Student: The target is a DUF721 domain-containing protein from a Saprospiraceae bacterium: MKKNNEQKLNEILAEFKNQKQLKSNLIKKDIMQAWENIFGDFIKSYTLELRYIDNTVIVKLNSSSLKKELMMNRQKILDQLRQRLPELKIHDIEIR

The starting nanobody is: EVQLVESGGGLVQAGGSLRLSCVASGIFYSVRYMAWYRQPPGNERDWVATITVIDGVWADSVKGRFTVSRDNAKNTLYLQMNSLEPEDTATYYCWDPPRIIWGQGTLVTVSS

Modelled complex:
Amino acid sequence: MKKNNEQKLNEILAEFKNQKQLKSNLIKKDIMQAWENIFGDFIKSYTLELRYIDNTVIVKLNSSSLKKELMMNRQKILDQLRQRLPELKIHDIEIR
Amino acid sequence: EVQLVESGGGLVQAGGSLRLSCVASGIFYSVRYMAWYRQPPGNERDWVATITVIDGVWADSVKGRFTVSRDNAKNTLYLQMNSLEPEDTATYYCWDPPRIIWGQGTLVTVSS
Repeated sequence: MKKNNEQKLNEILAEFKNQKQLKSNLIKKDIMQAWENIFGDFIKSYTLELRYIDNTVIVKLNSSSLKKELMMNRQKILDQLRQRLPELKIHDIEIR
Repeated sequence: EVQLVESGGGLVQAGGSLRLSCVASGIFYSVRYMAWYRQPPGNERDWVATITVIDGVWADSVKGRFTVSRDNAKNTLYLQMNSLEPEDTATYYCWDPPRIIWGQGTLVTVSS
């Protein structure tokens, strides 16, 4: 069995990578849930993508009119996300 | 600085109609994205309808009976409620999602 120390290390690294990927997906799901709770169900059809990178929530919208409205209230939105997800320590939100 | 004030609630018989109004105060306000929610006695707030720049979206429970509309000259959102049922009894709130502002609510009571 050529799966002694080298095989075990590869398996440990794969399991670690899987755990990080699962955690990242759960975080995105939690942020998406909070996003929908703040705005209501209608926001689903306007939200093209939601990402979380470097403690920054990045939301891409399919409407420039909605983007403008949300950008005017960016701090309130950030405060609401922080209140709902304090464990993430969200630093910023970008609305694209 | 923006305030939302609902009005038009009251007591109505089943099968009747009411029109609710939500007036927004504030400089440079325009009704572009707003929603109606309702809170039945002893229950959580439920979504009723949303108006967007393009058109309205309704919850299944009120489709065909309620109509949402706006008058931007008056900064007013309307909810026309027809064929009211006792289950429509609730406090009705308007909600400004982009600004994250709720109104105070107006009570609608539908008697059988």

Tutor: All structures and outcomes here are computed predictions, not measurements.

Student: Numbering each chain sequentially, the first trial changes the binder by R32H+Y33Q+T50F. The start has no reliable pose, so the old contacts are unknown. What happens?

Tutor: Predicted affinity is lower. The variant has no reliable pose either, so contacts cannot explain why. The start stays.

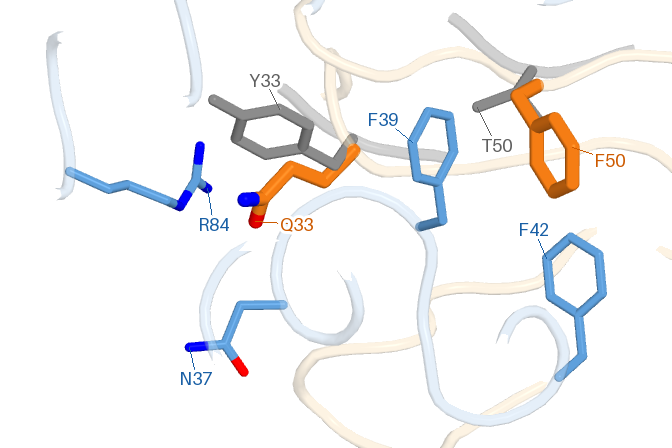
Y33Q+T50F near target F39 and F42, with the old binder overlaid on the new pose, old side chains gray, new ones orange and target residues blue. Throughout, dashed lines are the polar contacts of just the one model drawn; the discussion ignores those that don't recur across predictions.

Student: What about I54S+V57F, in CDR2, again with no known contacts beforehand?

Tutor: This is predicted to bind better and becomes the best design so far. A pose emerges, with binder F57 against target F42 and binder S54 grazing target Y46. Aromatic packing plausibly helps, though the changes are not separated.

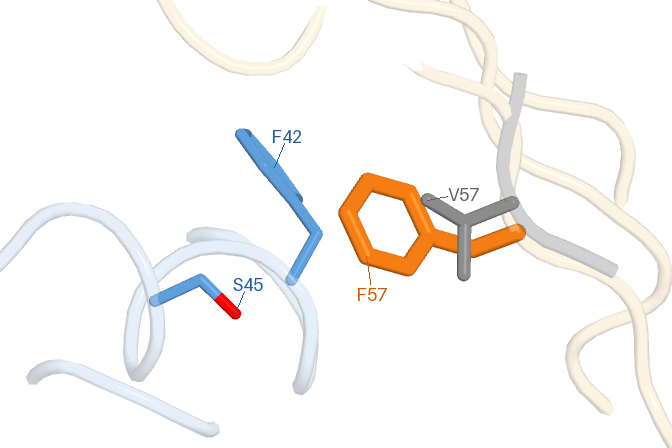
V57F with target F42 and S45.

Student: Next is Y33T+P98A+I100Q. Binder Y33 hydrogen-bonds to target S65 and the L66 backbone and contacts L66 and E69. P98 rests on target E69 and L70, and I100 on target I38, K76, I77 and Q80.

Tutor: Predicted affinity is much lower, and the pose becomes uncertain. Putting polar glutamine against the target's isoleucines may be costly, but the other changes could contribute. None is kept.

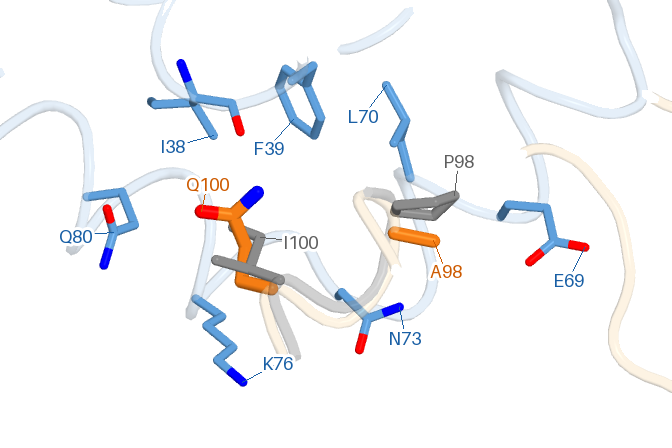
I100Q+P98A overlaid on the earlier pose, with target I38, E69, L70 and K76.

Student: And P97L+I100W, in CDR3? Binder P97 touches target F42, while I100 has the contacts just described.

Tutor: The pair is expected to enhance affinity greatly, and both changes carry forward. Binder L97 packs against target F39, E69 and L70, its backbone hydrogen-bonding to N73. W100 covers target I38, F39, N73, K76 and I77. Binder framework residues Y37 and W47 gain contacts too. The larger nonpolar side chains probably bury enough surface to outweigh the lost salt bridge between binder R99 and target E69.

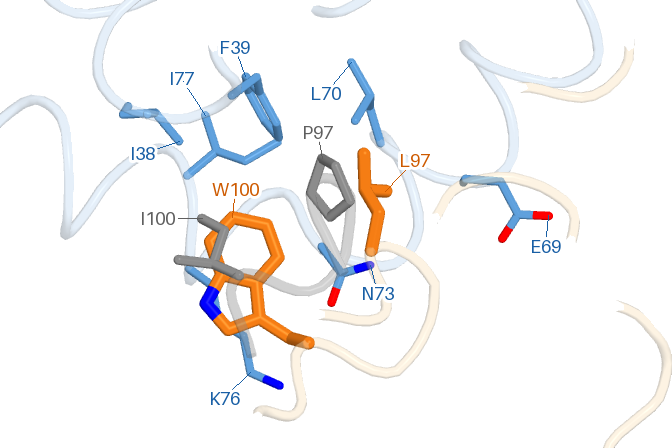
I100W+P97L with target I38, F39, L70, N73 and I77.

Student: How does T50N+D55L fare? Binder T50 lies against target F42, and D55 only brushes target Y46.

Tutor: It is predicted to bind much worse, with no dependable pose, and is dropped. Asparagine lacks threonine's methyl group and may suit the target's ring less well, although leucine's part is unknown.

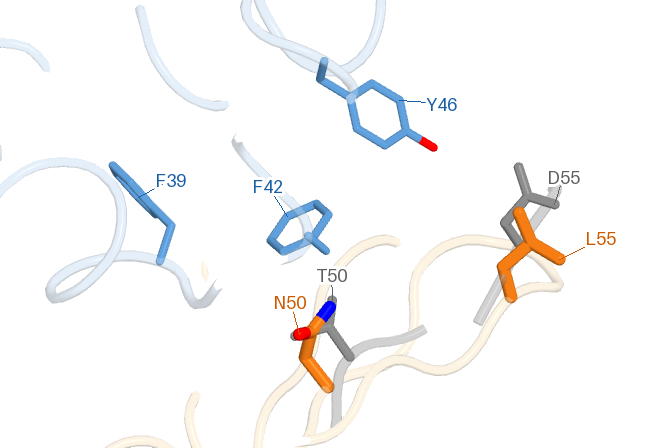
T50N+D55L with target F39, F42 and Y46.

Student: Now Y33T+T52H+P98A. Binder Y33 sits on target S65, L66 and E69. T52 touches target F42 and hydrogen-bonds to Y46. P98 touches target E69, with a backbone bond to N73.

Tutor: Predicted affinity is higher, making this the best design so far. Binder T33 contacts target F42 and hydrogen-bonds to E69 through both side chain and backbone. H52 nestles against target Y46, S65 and L66, bonding to S63 and S65. A98 keeps the bond to target N73 and reaches M72.

Shrinking residue 33 may make room for histidine beside the serines. Y33T and P98A also appeared in the third trial, so their companions and background evidently matter.

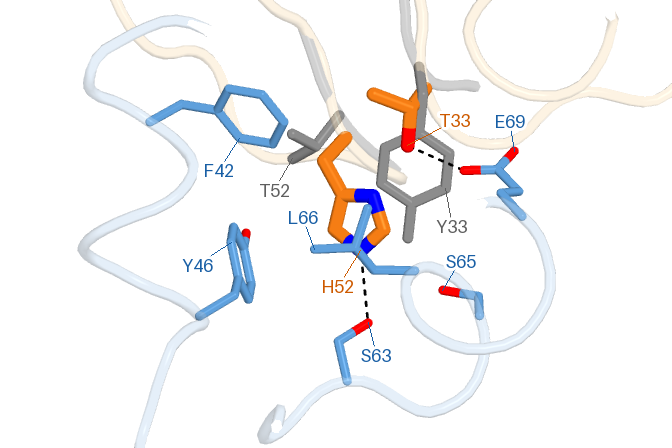
Y33T+T52H with target F42, Y46, S63, S65 and E69.

Student: What does V53I+F57Y+L97P do? Binder V53 skims target S65, F57 lies on target F42, S45 and Y46, and L97 on target F39, E69 and L70.

Tutor: It is expected to reduce affinity sharply and is not kept. Binder I53 still skims target S65. Y57 bonds to target Y46 but leaves S45. P97 retains the backbone bond to target N73 yet loses leucine's packing, a likely cost.

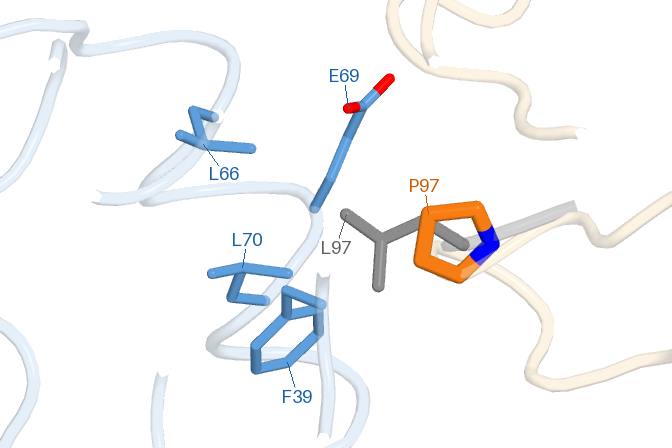
L97P with target F39, L66, E69 and L70.

Student: Then D55N+W58Y? Binder D55 now hydrogen-bonds to target Y46, and W58 makes no lasting contact.

Tutor: Predicted affinity is essentially unchanged, so the best design so far stands. Binder N55 hardly reaches target Y46, Y58 makes no lasting contact, and binder H52 loses its bond to target S65. Neither lost hydrogen bond seems essential.

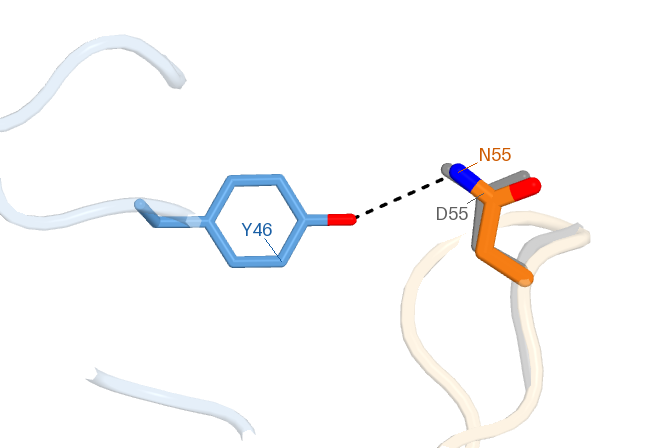
D55N with target Y46.

Student: Consider H52E+W100S. Binder H52 sits among target Y46, S63, S65 and L66, and W100 covers target F39, N73, K76 and I77.

Tutor: Predicted binding is far weaker, with no trustworthy pose, and the pair is discarded. Serine cannot cover the surface tryptophan does, and glutamate would bring negative charge near target E69. Either could be responsible.

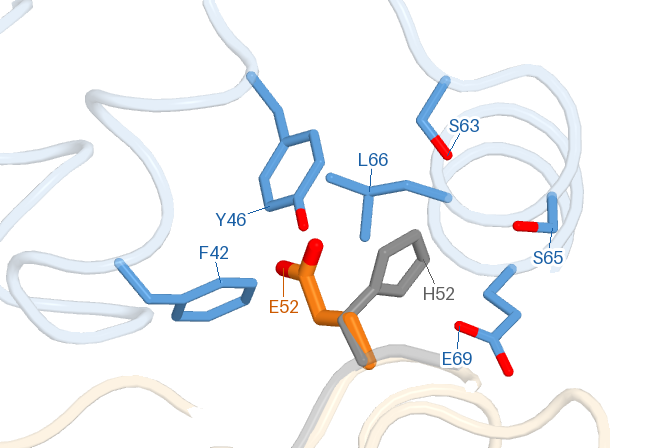
H52E overlaid on the earlier pose, with target Y46, S63, S65 and E69.

Student: What about F57L+L97K? Binder F57 rests on target F42, S45 and Y46, and L97 on target F39, E69 and L70.

Tutor: This is predicted to bind much worse and is set aside. No reliable pose remains. Lysine might seem a partner for target E69, but it would put charge beside nonpolar F39 and L70. Leucine at 57 also gives up an aromatic ring.

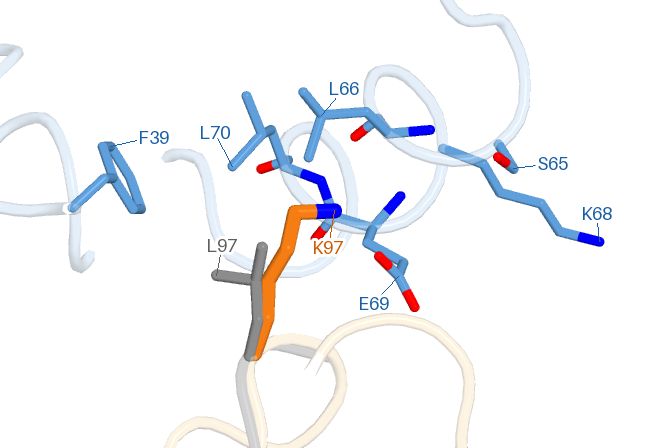
L97K overlaid on the earlier pose, with target F39, E69 and L70.

Student: And R32K+L97Y? Binder R32 touches target S65 and E69, with a backbone bond to E69. L97 spans target F39, E69 and L70.

Tutor: Predicted affinity is lower, so neither stays. Binder K32 preserves arginine's contacts. Y97 packs on target F39 and F42 and bonds to the F39 backbone, but leaves E69 and L70. Binder W95 also loses target F39. The bulkier ring probably fits less well than leucine.

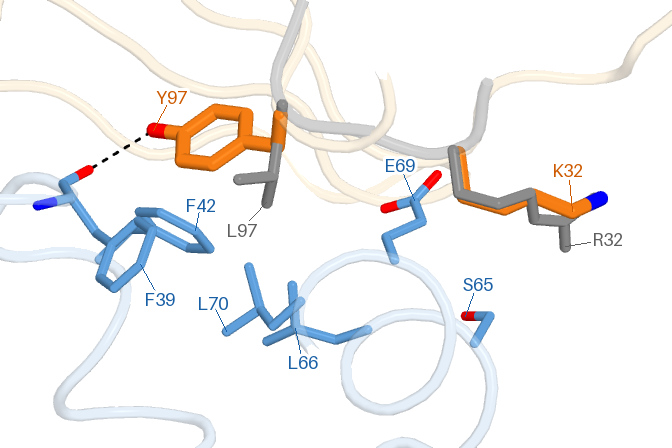
L97Y+R32K with target F39, F42, S65, E69 and L70.

Student: Next comes R32H+L97E+W100D. Binder R32 meets target S65 and E69, while L97 and W100 share target F39 and reach L70 and I77, respectively.

Tutor: A large drop in affinity is predicted, the pose is unresolved, and the changes are dropped. Burying carboxylates on largely nonpolar surface means stripping away their water, a plausible penalty, particularly near target E69.

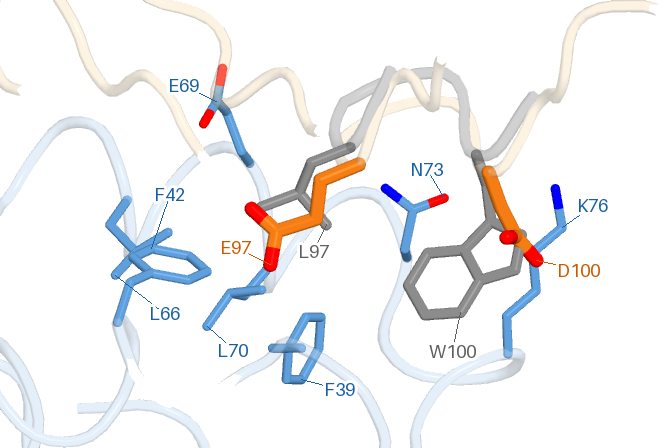
L97E+W100D overlaid on the earlier pose, with target F39, E69, L70 and K76.

Student: How about T50N+F57H? Both old binder residues touch target F42, and F57 also meets S45 and Y46.

Tutor: It is expected to reduce affinity and is not adopted. Binder N50 and H57 still touch target F42, and H57 bonds to Y46 but leaves S45. Binder T33 loses target F42, while H52 and D55 each give up hydrogen bonding. More polar groups probably suit this aromatic patch less well.

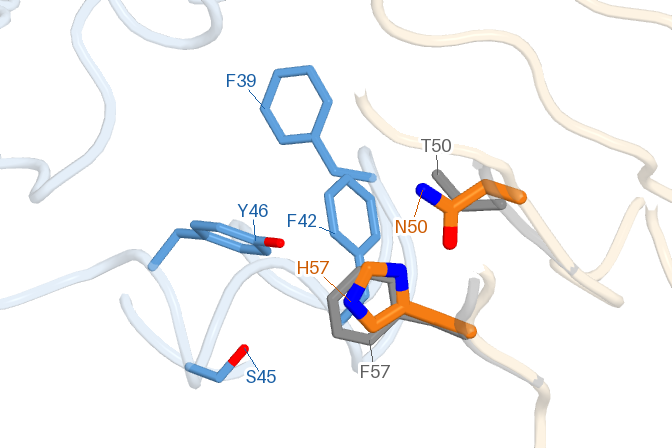
F57H+T50N with target F42, S45 and Y46.

Student: And T50I+F57W, replacing the same binder residues around target F42?

Tutor: This is predicted to bind far worse, so T50 and F57 remain. Binder I50 touches target F42, and W57 touches F42 and Y46 but not S45. Binder W47 loses its contact with target F42. Crowding is possible, though these modest shifts do not fully explain so large a drop.

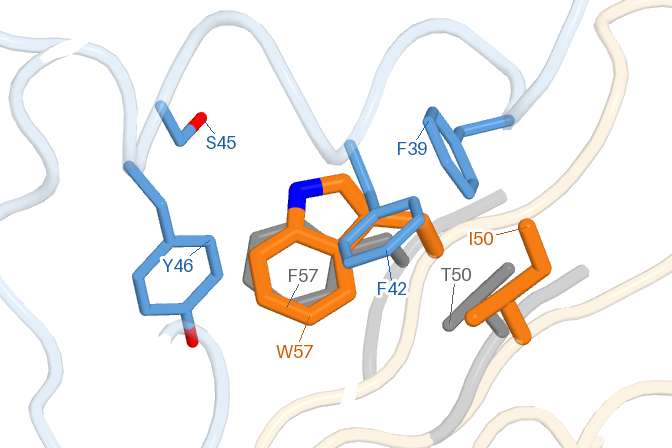
F57W+T50I with target F42, S45 and Y46.

Student: What happens with H52F+L97Y? Binder H52 bonds to target S63 and S65 and packs on Y46, S65 and L66. L97 contacts target F39, E69 and L70.

Tutor: Predicted affinity falls steeply, and neither is kept. Binder F52 retains target Y46 and L66, but its ring cannot hydrogen-bond to the serines. Y97 again trades target E69 and L70 for F42. The fall exceeds that for R32K+L97Y, suggesting that histidine's polar ring matters.

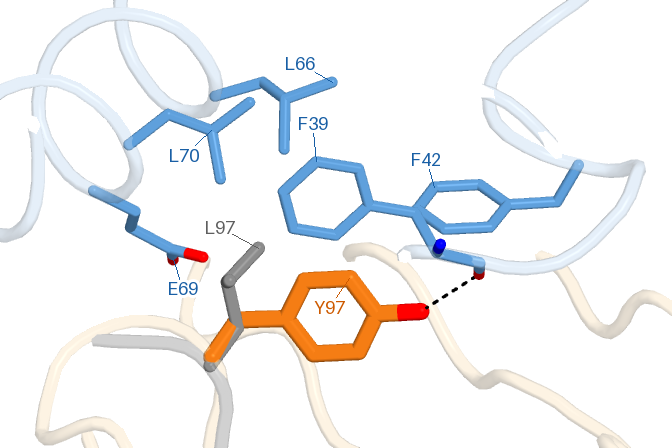
L97Y with target F39, F42, E69 and L70.

Student: Now H52I+F57Y+W100M. Binder H52 and F57 both touch target Y46, with H52 also bonding to the serines. W100 covers target F39, N73, K76 and I77.

Tutor: The variant is predicted to bind much worse and is discarded, with no settled pose. Isoleucine cannot make histidine's hydrogen bonds, and methionine lacks tryptophan's broad face, so nonpolar character alone may not suffice. Tyrosine's share is unclear.

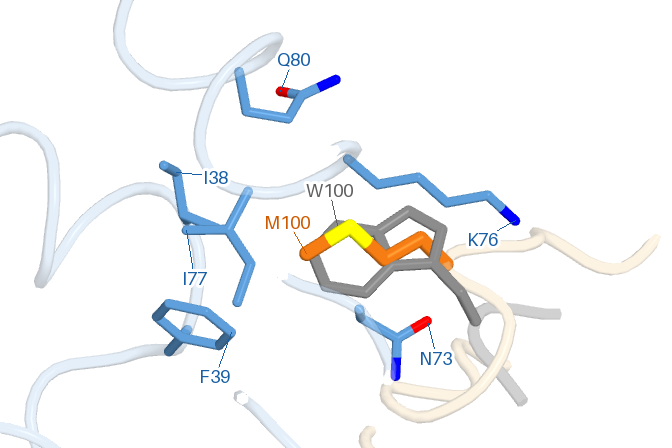
W100M with target F39, N73, K76 and I77.

Student: What about G56T+F57Y+W100Q? Binder G56 has no persistent contact, F57 lies on the target's F42 patch, and W100 on its F39 and I77 patch.

Tutor: Predicted affinity is far lower, the pose is uncertain, and nothing carries forward. Glutamine probably covers the nonpolar surface poorly. Replacing glycine may also strain CDR2, and F57Y remains a possible contributor.

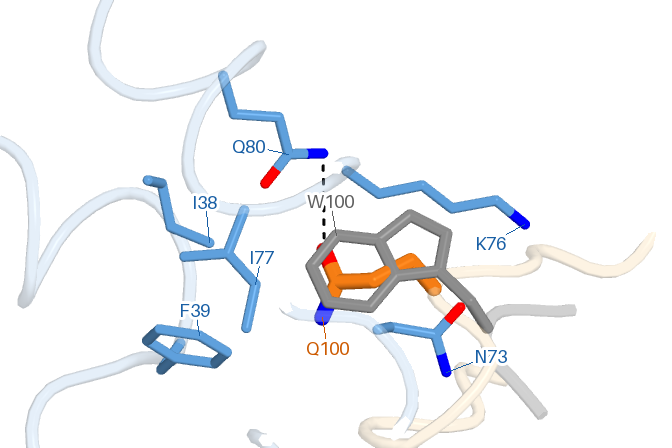
W100Q with target I38, F39, K76 and I77.

Student: And T33S+L97D? Binder T33 touches target F42 and bonds to E69, while L97 packs against target F39, E69 and L70.

Tutor: This is expected to reduce affinity greatly and is dropped, with no reliable pose. Aspartate would replace nonpolar packing with negative charge beside target E69. Serine keeps a hydroxyl but lacks the methyl that may help against target F42.

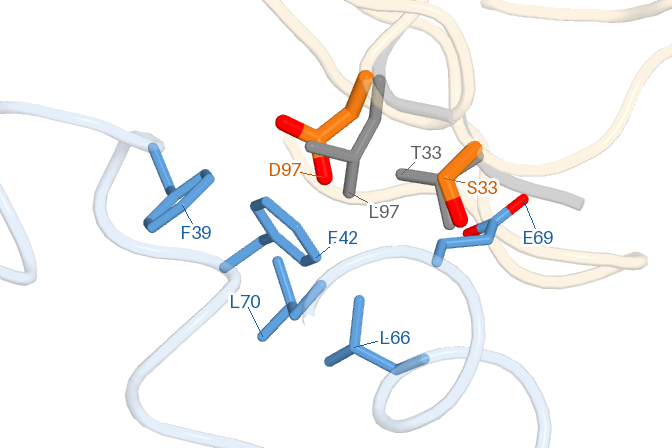
L97D+T33S overlaid on the earlier pose, with target F39, F42, E69 and L70.

Student: How does D55T+W95L fare? Binder D55 hydrogen-bonds to target Y46, and W95 leans on target F39.

Tutor: Predicted affinity is lower, and the pair is not kept. Binder T55 only grazes target Y46, and L95 has no lasting contact. Binder H52 leaves target S65, and binder D60 approaches the like-charged target D41. Since D55N+W58Y lost the Y46 bond without evident cost, losing tryptophan seems the likelier cause.

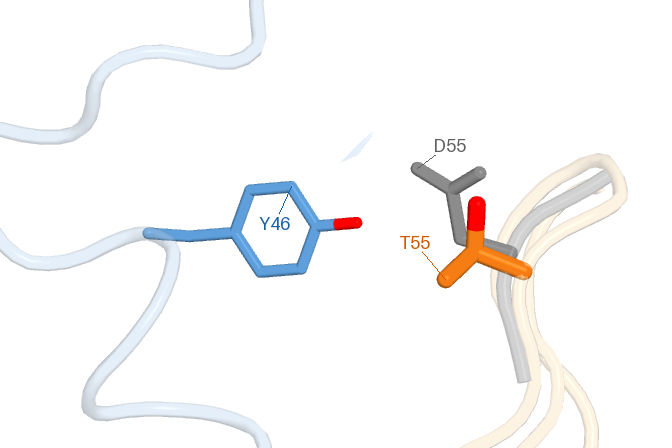
D55T with target Y46.

Student: Which design is best overall, and what does this target want?

Tutor: The sixth trial's design, carrying Y33T+I54S+T52H+V57F+P97L+P98A+I100W, has a confidently modelled interface and is predicted to bind far better than the start: EVQLVESGGGLVQAGGSLRLSCVASGIFYSVRTMAWYRQPPGNERDWVATIHVSDGFWADSVKGRFTVSRDNAKNTLYLQMNSLEPEDTATYYCWDLARWIWGQGTLVTVSS

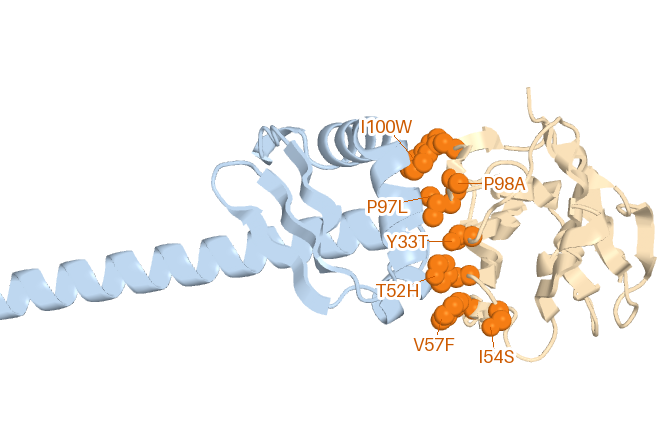
The whole final complex, with the target pale blue, the binder pale orange and side chains differing from the start as orange spheres.

Tutor: The predictions favor closely fitted nonpolar side chains in the binder's CDR3: leucine at 97 against target F39 and L70, tryptophan at 100 over target F39 and I77, and tryptophan at 95 beside target F39. Around target F42, they favor binder F57 and a compact T50, supported by framework W47.

At the polar sites, they favor binder H52 bonding to target S63 and S65, binder T33 and the R32 backbone bonding to target E69, and the backbones of binder L97 and A98 bonding to target N73. Binder positions 55 and 58 appear to tolerate conservative changes.

They disfavor charge at binder 97, smaller or polar residues at 100, purely nonpolar or acidic residues at 52, and extra bulk or polarity at 50, 57 and 97. Every trial combines changes, so these individual preferences remain inferences.